# Fitting a minibinder to a Phytoplasma DUF4065 protein

A tryptophan on a strand, with a proline in the loop just beyond it, marked this site on a DUF4065 domain-containing protein from Phytoplasma. The starting design was a helical minibinder of 71 residues. All structures and binding effects described here were computed, and none has been tested experimentally.

Target sequence: MTNNNPTHHAPAEKTTTNIFDLANYIITVSYQQKHEINHTKLQNLLYYAQAYHLIQNNHQPLFEEPIEAWPNCPLIPDLYFEIRKYPLQKLPLLPQATNNPLSKEQQKTLDFIINQFKHKTPKELNRQVCQEDPWEDRFGNYDISLNRITNQDLIDYFTPRFPRYFY

Starting binder: SPLVERLKDKVEFLLEQVKGANIDPELIERLKEVLEAVQSTDESNVETFKFLQKELYDAMKDIIAELEENQ

A model of the two together, with the target as the first chain:
């Protein structure tokens, strides 16, 4: 693939940010703005952030780490195995973050999602997520290799429902 | 086995989520029994292992259903 115009930017290279950079942004903003946040709400916010980002950014994902349908939670295992090392009452900043700056589009997505759900308790938001097809369809599948909630699952469910969730 | 470890992680996650929720002890006992059967079954026994995975997921779904009713 070649650029036909020297000043035209190629598609952005893969960001060097990881799931922990995104998690730490949510944790920091939530604490600064005094929004309720815990281990479960963090996972739910990242789940909605991925859906929002895919739809608003030409199906480009916010993050590459897989989301899986776990019992009663869509959950990012790469994040979970690190945060579970802390007591449930503590959600500190996670040291695995690269601390590279987020892109403007990443920040725009996270800011929108944090604000959209700022008044939902962790229990309220998690109950909402577990009533949606992406989690229900994948958790209901007894083949554990099929428990991944894919980017396409999110696009299919949330695109026709976008104004209901994201306003 | 990585697969069995992932199933155990999911069960432990659910058990942590329901601490203090007054879930029927028989449902908890059933979940633990099925997990033990999964852990003692060779994965190369494909049909038995698939059956036990289904039984494990059904046991977890029963607990999730009771948790939702208690809300």
């Amino acid at each position: 693939m070649t650029n036909n115009n020297p000043t035209h930017h190629a598609p952005a290279e893969k960001t060097t940010t990881n799931i922990f950079d995104l998690a730490n942004y949510i944790i920091t903003v939530s604490y600064q703005q005094k929004h309720e946040i815990n281990h479960t709400k963090l996972q739910n916010l990242l789940y909605y952030a991925q859906a929002y980002h895919l739809i608003q950014n030409n199906h480009q994902p916010l993050f590459e780490e897989p989301i899986e349908a776990w019992p009663n939670c869509p959950l990012i295992p790469d994040l979970y195995f690190e945060i579970r090392k802390y007591p449930l009452q503590k959600l500190p900043l996670l040291p695995q973050a690269t601390n590279n700056p987020l892109s403007k589009e990443q920040q725009k997505t996270l800011d929108f999602i944090i604000n959209q759900f700022k008044h939902k308790t962790p229990k309220e938001l998690n109950r909402q997520v577990c009533q949606e097809d992406p989690w229900e369809d994948r958790f209901g599948n007894y083949d554990i290799s099929l428990n991944r909630i894919t980017n396409q699952d999110l696009i299919d469910y949330f695109t026709p429902r976008f104004p209901r969730y994201f306003y | 086995s990585p697969l069995v470890e992932r199933l155990k992680d999911k069960v432990e996650f659910l058990l942590e989520q329901v601490k203090g929720a007054n879930i029927d002890p028989e449902l908890i006992e059933r979940l633990k029994e099925v997990l033990e059967a999964v852990q003692s079954t060779d994965e190369s026994n494909v049909e038995t292992f698939k059956f036990l995975q289904k039984e494990l997921y059904d046991a977890m779904k029963d607990i999730i259903a009771e948790l939702e009713e208690n809300q």

The binder's first helix lay across target Trp70 and Pro71, while its third faced target Phe139 and Tyr142. Each step made substitutions in the current lead, initially this design, and was judged against it.

## Step 1: L7E

Introduced into the binder, L7E left predicted affinity about the same. Leu7, in the first helix, had rested against target Ile144, whereas glutamate found no stable partner. Binder Gln17 gained a hydrogen bond to the target's Pro71 backbone. The leucine contact seemed dispensable, but the lead stayed unchanged.

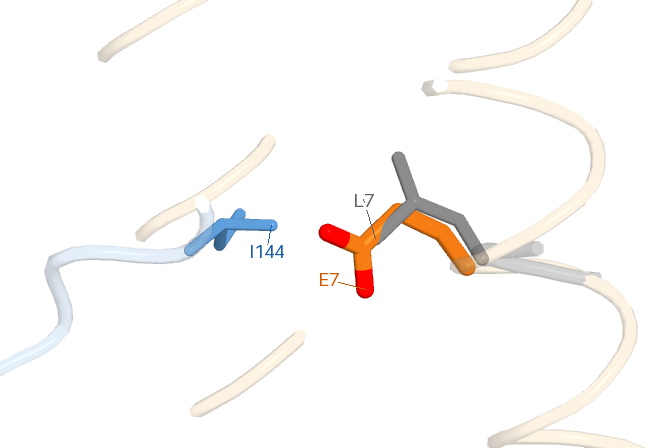
L7E near target Ile144, with the old side chain gray, the new one orange and target residues blue. Dashes in these pictures mark polar contacts in a single prediction; the text goes by what most predictions agree on, which may be fewer bonds.

## Step 2: D9K/N45I/K54H

The prediction for D9K/N45I/K54H was a severe loss of affinity. Binder Asp9 had touched target Trp70 and Phe81, Lys54 had met target Tyr142, and loop residue Asn45 had no regular partner. The variant could not be placed reliably on the target, so the cause remained unresolved. It was dropped.

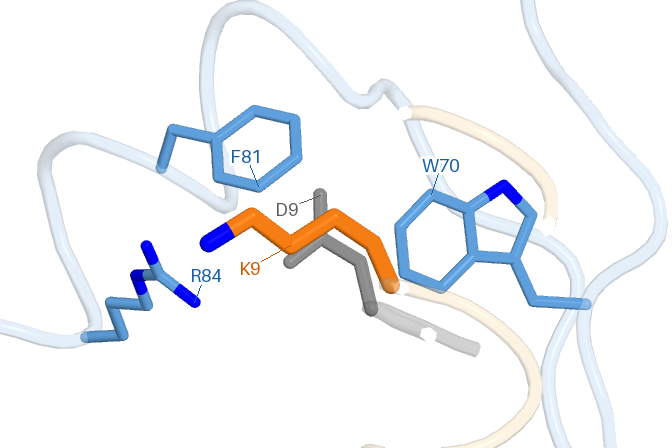
D9K with target Trp70, Phe81 and Arg84.

## Step 3: M60Q/K61H/L67I

The modeled outcome of M60Q/K61H/L67I was weaker engagement. In the third helix, Gln60 kept methionine's contact with target Pro71 and added Phe139, but His61 lost lysine's contact with that ring. Ile67 gave up a marginal touch on target Asn72, and binder Ile64 parted from Pro71 and Phe139. Looser packing there may have contributed, though no single substitution could be blamed. The lead stood.

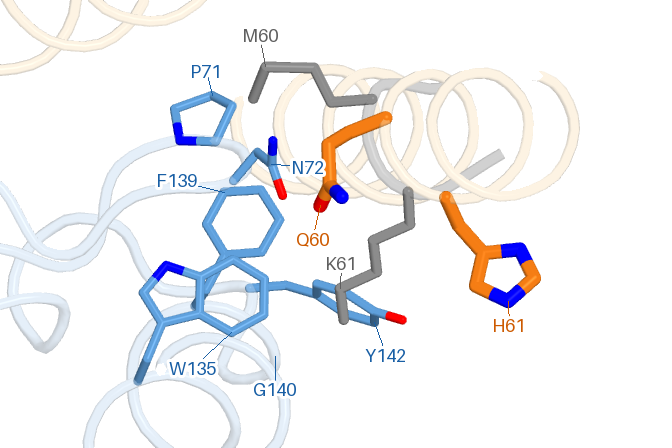
M60Q and K61H with target Pro71, Asn72, Phe139 and Tyr142.

## Step 4: F13V/Y57S/I64M

With F13V/Y57S/I64M, predicted binding deteriorated sharply. Phe13 had nestled among target Trp70, Pro71, Cys73, Leu75 and Tyr80, Tyr57 against Phe139 and Tyr142, and Ile64 against Pro71, Asn72 and Phe139. No dependable binding arrangement emerged. Stripping an aromatic ring from each contacting helix was a plausible cause, and the set was discarded.

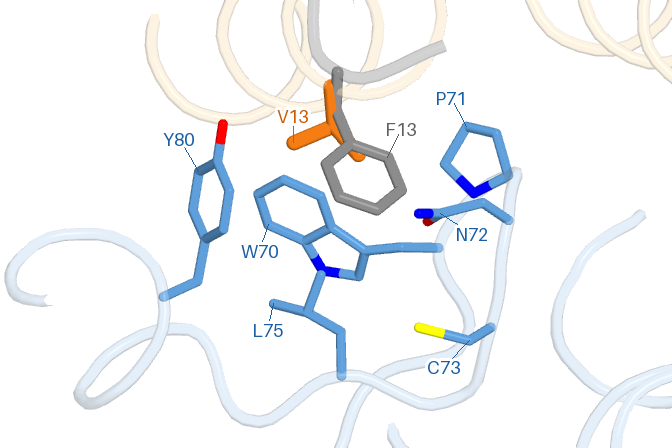
F13V with target Trp70, Pro71, Cys73, Leu75 and Tyr80.

## Step 5: K61L

K61L gave a predicted affinity that was essentially conserved. Leucine leaned on target Phe139 as lysine had, suggesting that this contact needed no positive charge. The lead kept Lys61.

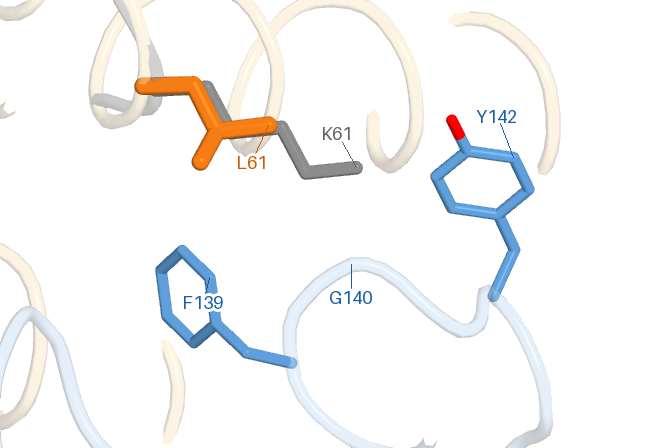
K61L with target Phe139, Gly140 and Tyr142.

## Step 6: K10Q

K10Q came out as affinity-neutral in the model. Glutamine preserved lysine's contacts with target Trp70 and Pro71 but lacked its hydrogen bond to Asn147. That bond apparently added little, and the substitution was not kept.

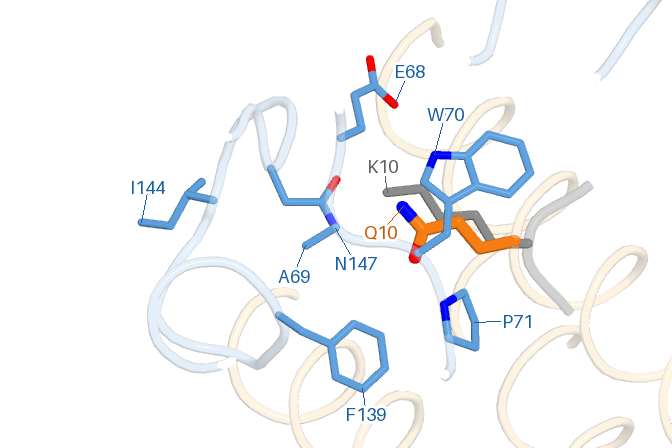
K10Q with target Trp70, Pro71 and Asn147.

## Step 7: L7P

The computed outcome of L7P was no appreciable change. Proline lost leucine's contact with target Ile144, while binder Pro2 and Arg6 picked up target Leu146. Proline usually disrupts helices, but was perhaps tolerated this near the chain's start. Leu7 remained.

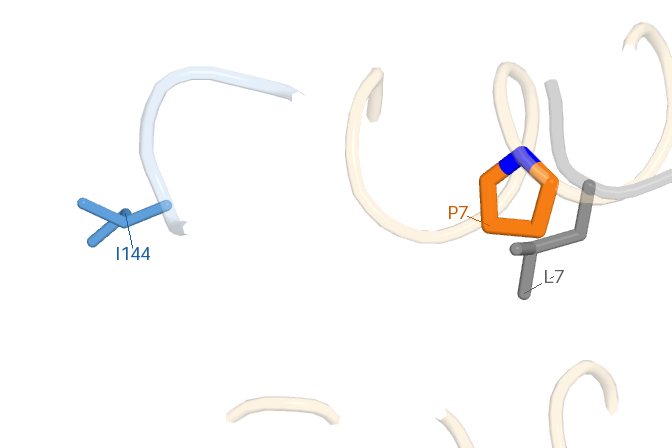
L7P near target Ile144.

## Step 8: E68R

For E68R, predicted binding improved. Binder Glu68, late in the third helix, had only grazed target Asn72, whereas the longer arginine hydrogen-bonded to it. Binder Gln17 also gained hydrogen bonds to Asn72 and the Pro71 backbone. A positive charge may additionally have suited the neighborhood of target Glu136. This variant became the current lead.

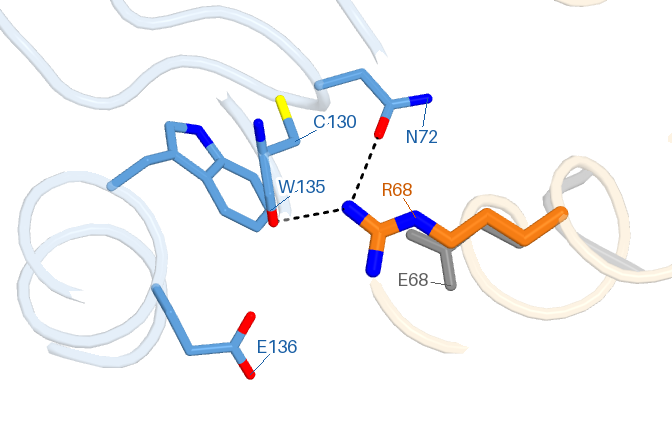
E68R with target Asn72, Cys130, Trp135 and Glu136.

## Step 9: K10M/Q53E/K61R

Introduced together, K10M/Q53E/K61R raised predicted affinity. Met10 gave up lysine's hydrogen bond to target Asn147 but extended its nonpolar contacts from Trp70 and Pro71 to Ile144. Arg61 retained target Phe139, formed a salt bridge with Glu136, and both touched and hydrogen-bonded to Tyr142.

At binder position 53, the hydrogen bond moved from the target's Tyr142 backbone to that of Ile144. The new glutamate sat close to the like-charged target Asp143, though a fresh salt bridge from binder Lys50 to that aspartate may have compensated. The individual contributions could not be separated, and all three substitutions entered the current lead.

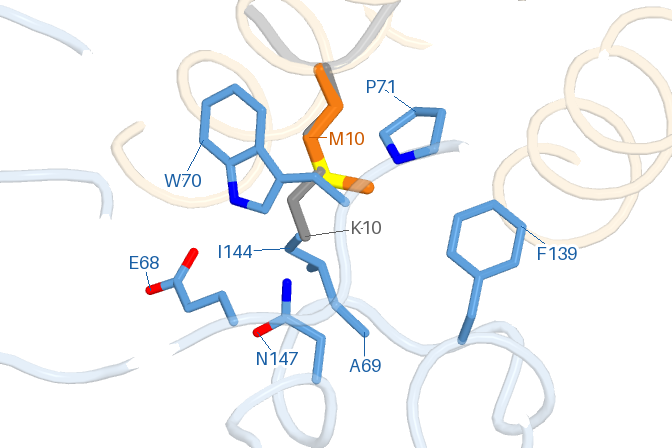
K10M with target Trp70, Pro71, Ile144 and Asn147.

## Step 10: Y57R

The model classed Y57R as affinity-reducing. Tyr57 had lain against target Phe139 and Tyr142. Arginine stayed on Tyr142 and hydrogen-bonded to Asn147 and the backbones of Phe139 and Asn141, but the ring packing with Phe139 went. So did binder Lys50's salt bridge and Arg61's hydrogen bond to Tyr142. The new polar bonds seemed a poor exchange for an aromatic ring, and Tyr57 stayed.

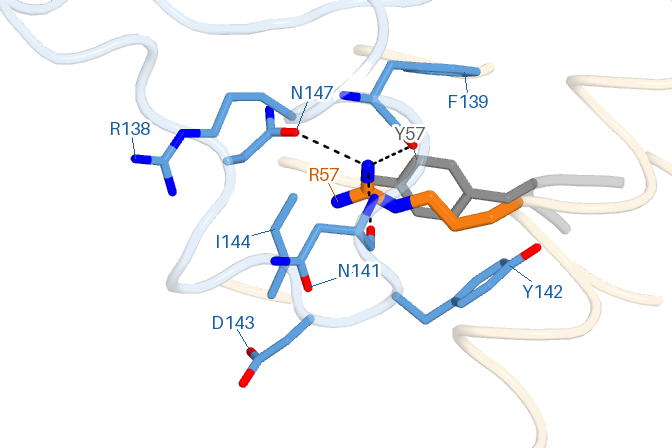
Y57R with target Phe139, Asn141, Tyr142 and Asn147.

## Step 11: D9Q/K54R/M60F

D9Q/K54R/M60F made little difference to modeled engagement. Each replacement kept its predecessor's target partners: Trp70 and Phe81 for Gln9, Tyr142 for Arg54, and Pro71 and Phe139 for Phe60. The larger side chains apparently found nothing more to grip, and none was adopted.

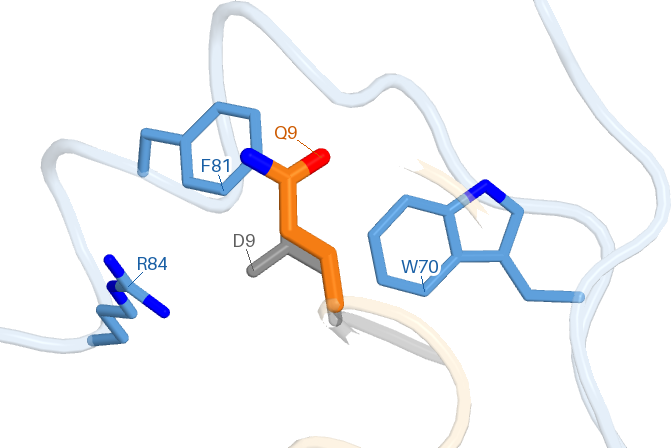
D9Q with target Trp70, Phe81 and Arg84.

## Step 12: F13V

With F13V alone, predicted binding deteriorated. Valine still touched target Trp70 and Tyr80 but no longer reached Pro71, Cys73 or Leu75, and a new salt bridge from binder Glu12 to target Arg84 did not make up the difference. This largely nonpolar patch appeared to need the ring's breadth, so Phe13 was retained.

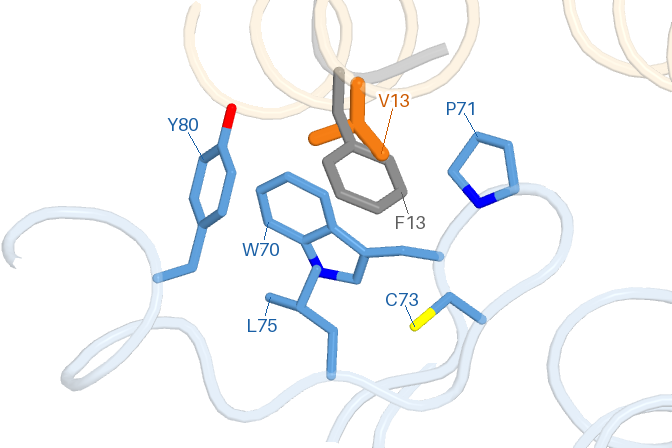
F13V with target Trp70, Pro71, Cys73, Leu75 and Tyr80.

## Step 13: R6A/M10Q/K50L

R6A/M10Q/K50L gave a predicted affinity that was badly compromised. Binder Arg6 and Lys50 had formed salt bridges with target Glu68 and Asp143, respectively, and Arg6 and Met10 had both covered Trp70 and Ile144. The binder now sat differently, with Ala6 and Gln10 just brushing target Pro71 and Leu50 against Arg84. Since glutamine at position 10 had been tolerated earlier, the lost charges were suspects, though neither was tested alone. The lead was unchanged.

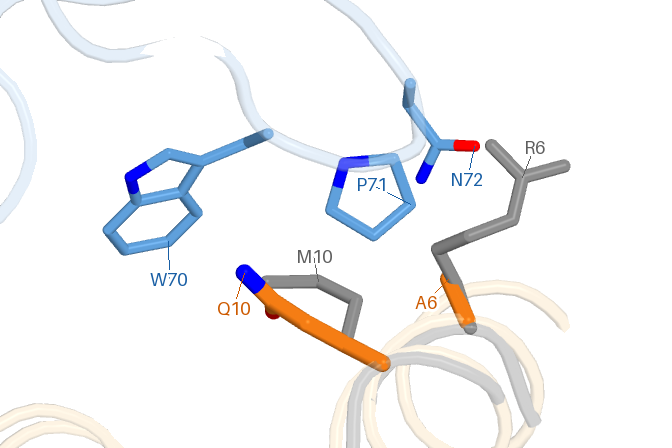
M10Q and R6A with target Trp70, Pro71 and Asn72, the old binder laid onto the new pose.

## Step 14: D9Q

On its own, D9Q was predicted to be affinity-neutral. Glutamine met target Trp70 and Phe81 just as aspartate had, implying that the negative charge was unnecessary. The lead kept Asp9.

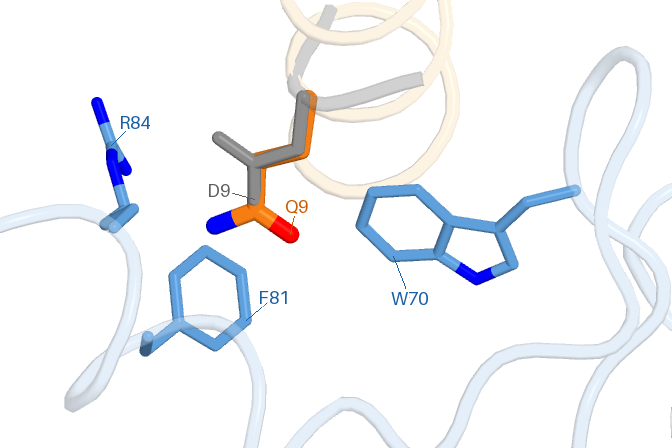
D9Q beside target Trp70, Phe81 and Arg84.

## Step 15: D58Q

The outcome of D58Q for computed engagement was no real change. Like aspartate, glutamine lay against target Tyr142 and hydrogen-bonded to it. A neutral polar group seemed to serve equally well, and the lead stood.

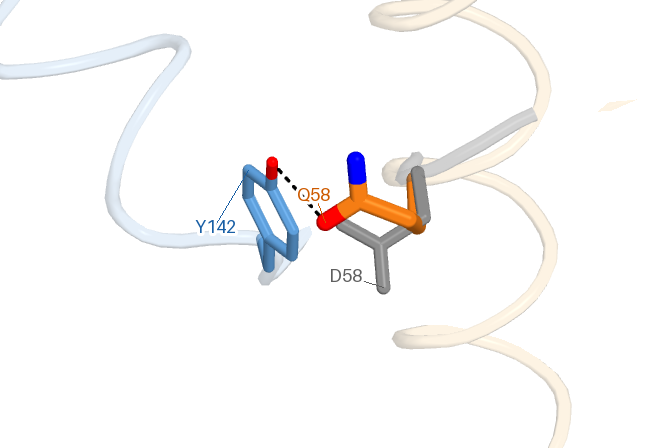
D58Q with target Tyr142.

## Step 16: R68E

On reversion with R68E, predicted binding fell steeply. The hydrogen bond to target Asn72 disappeared and the binder shifted, leaving its glutamate only skimming target Asn38, Thr40, Leu88 and Lys123. Binder Gln17 and Arg61 lost their hydrogen bonds to target Pro71 and Tyr142. Arginine probably helped hold the orientation, although the contacts did not explain why the starting design had coped better with glutamate. Arg68 stayed.

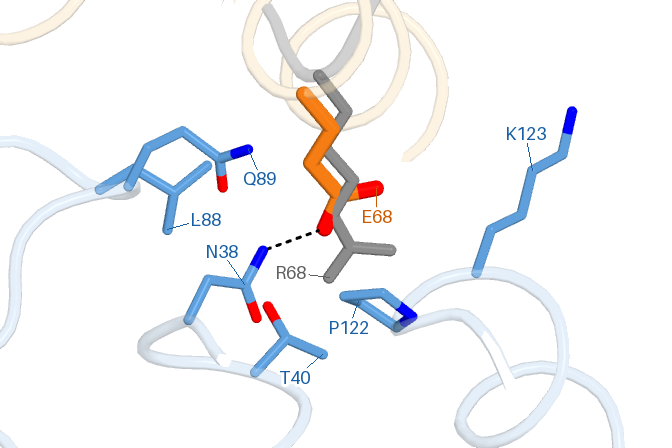
R68E with target Asn38, Thr40, Leu88 and Lys123, the old binder laid onto the new pose.

## Step 17: R6K/M60L/R61S

Introduced into the lead, R6K/M60L/R61S roughly conserved predicted affinity. Lys6 kept the salt bridge to target Glu68 and the contact with Ile144, trading Trp70 for a hydrogen bond to Asn147. Leu60 preserved methionine's contacts with target Pro71 and Phe139. Ser61 retained only the hydrogen bond to target Tyr142, suggesting that the Glu136 salt bridge was dispensable in this combination. The set was not carried forward.

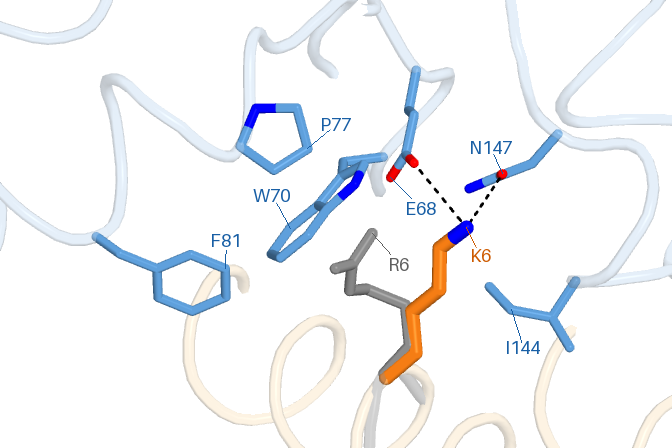
R6K with target Glu68, Trp70, Ile144 and Asn147.

## The final design

The best design was the one from step 9, carrying K10M/Q53E/K61R/E68R. Its interface was modeled with confidence, and its predicted binding was far better than the starting design's.

Final binder: SPLVERLKDMVEFLLEQVKGANIDPELIERLKEVLEAVQSTDESNVETFKFLEKELYDAMRDIIAELRENQ

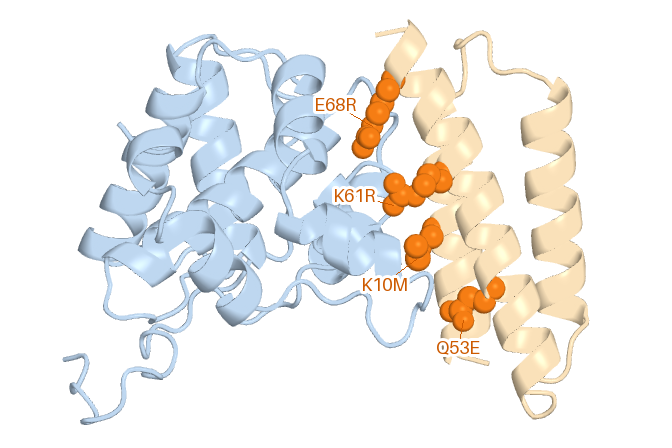
The final complex, with the target pale blue, the binder pale orange and side chains differing from the start as orange spheres.

## What this target wants

The predictions favored an aromatic anchor on each contacting helix: binder Phe13 in the patch around target Trp70 and Tyr80, and binder Tyr57 against target Phe139 and Tyr142. They also favored arginine at binder position 68, reaching target Asn72. Each of these was supported by a single substitution.

Evidence from combined substitutions pointed to basic side chains at binder positions 6 and 50, opposite target Glu68 and Asp143. Met10, Glu53 and Arg61 were favored as a group, with methionine extending the nonpolar contact to target Ile144. Binder positions 7, 9, 58 and 61 accepted some variation, and position 60 took other sizable hydrophobic residues.

The changes to avoid, according to the models, were shrinking Phe13, trading the Tyr57 ring for polar contacts, placing glutamate at binder position 68, and removing the charges at positions 6 and 50 together with Met10.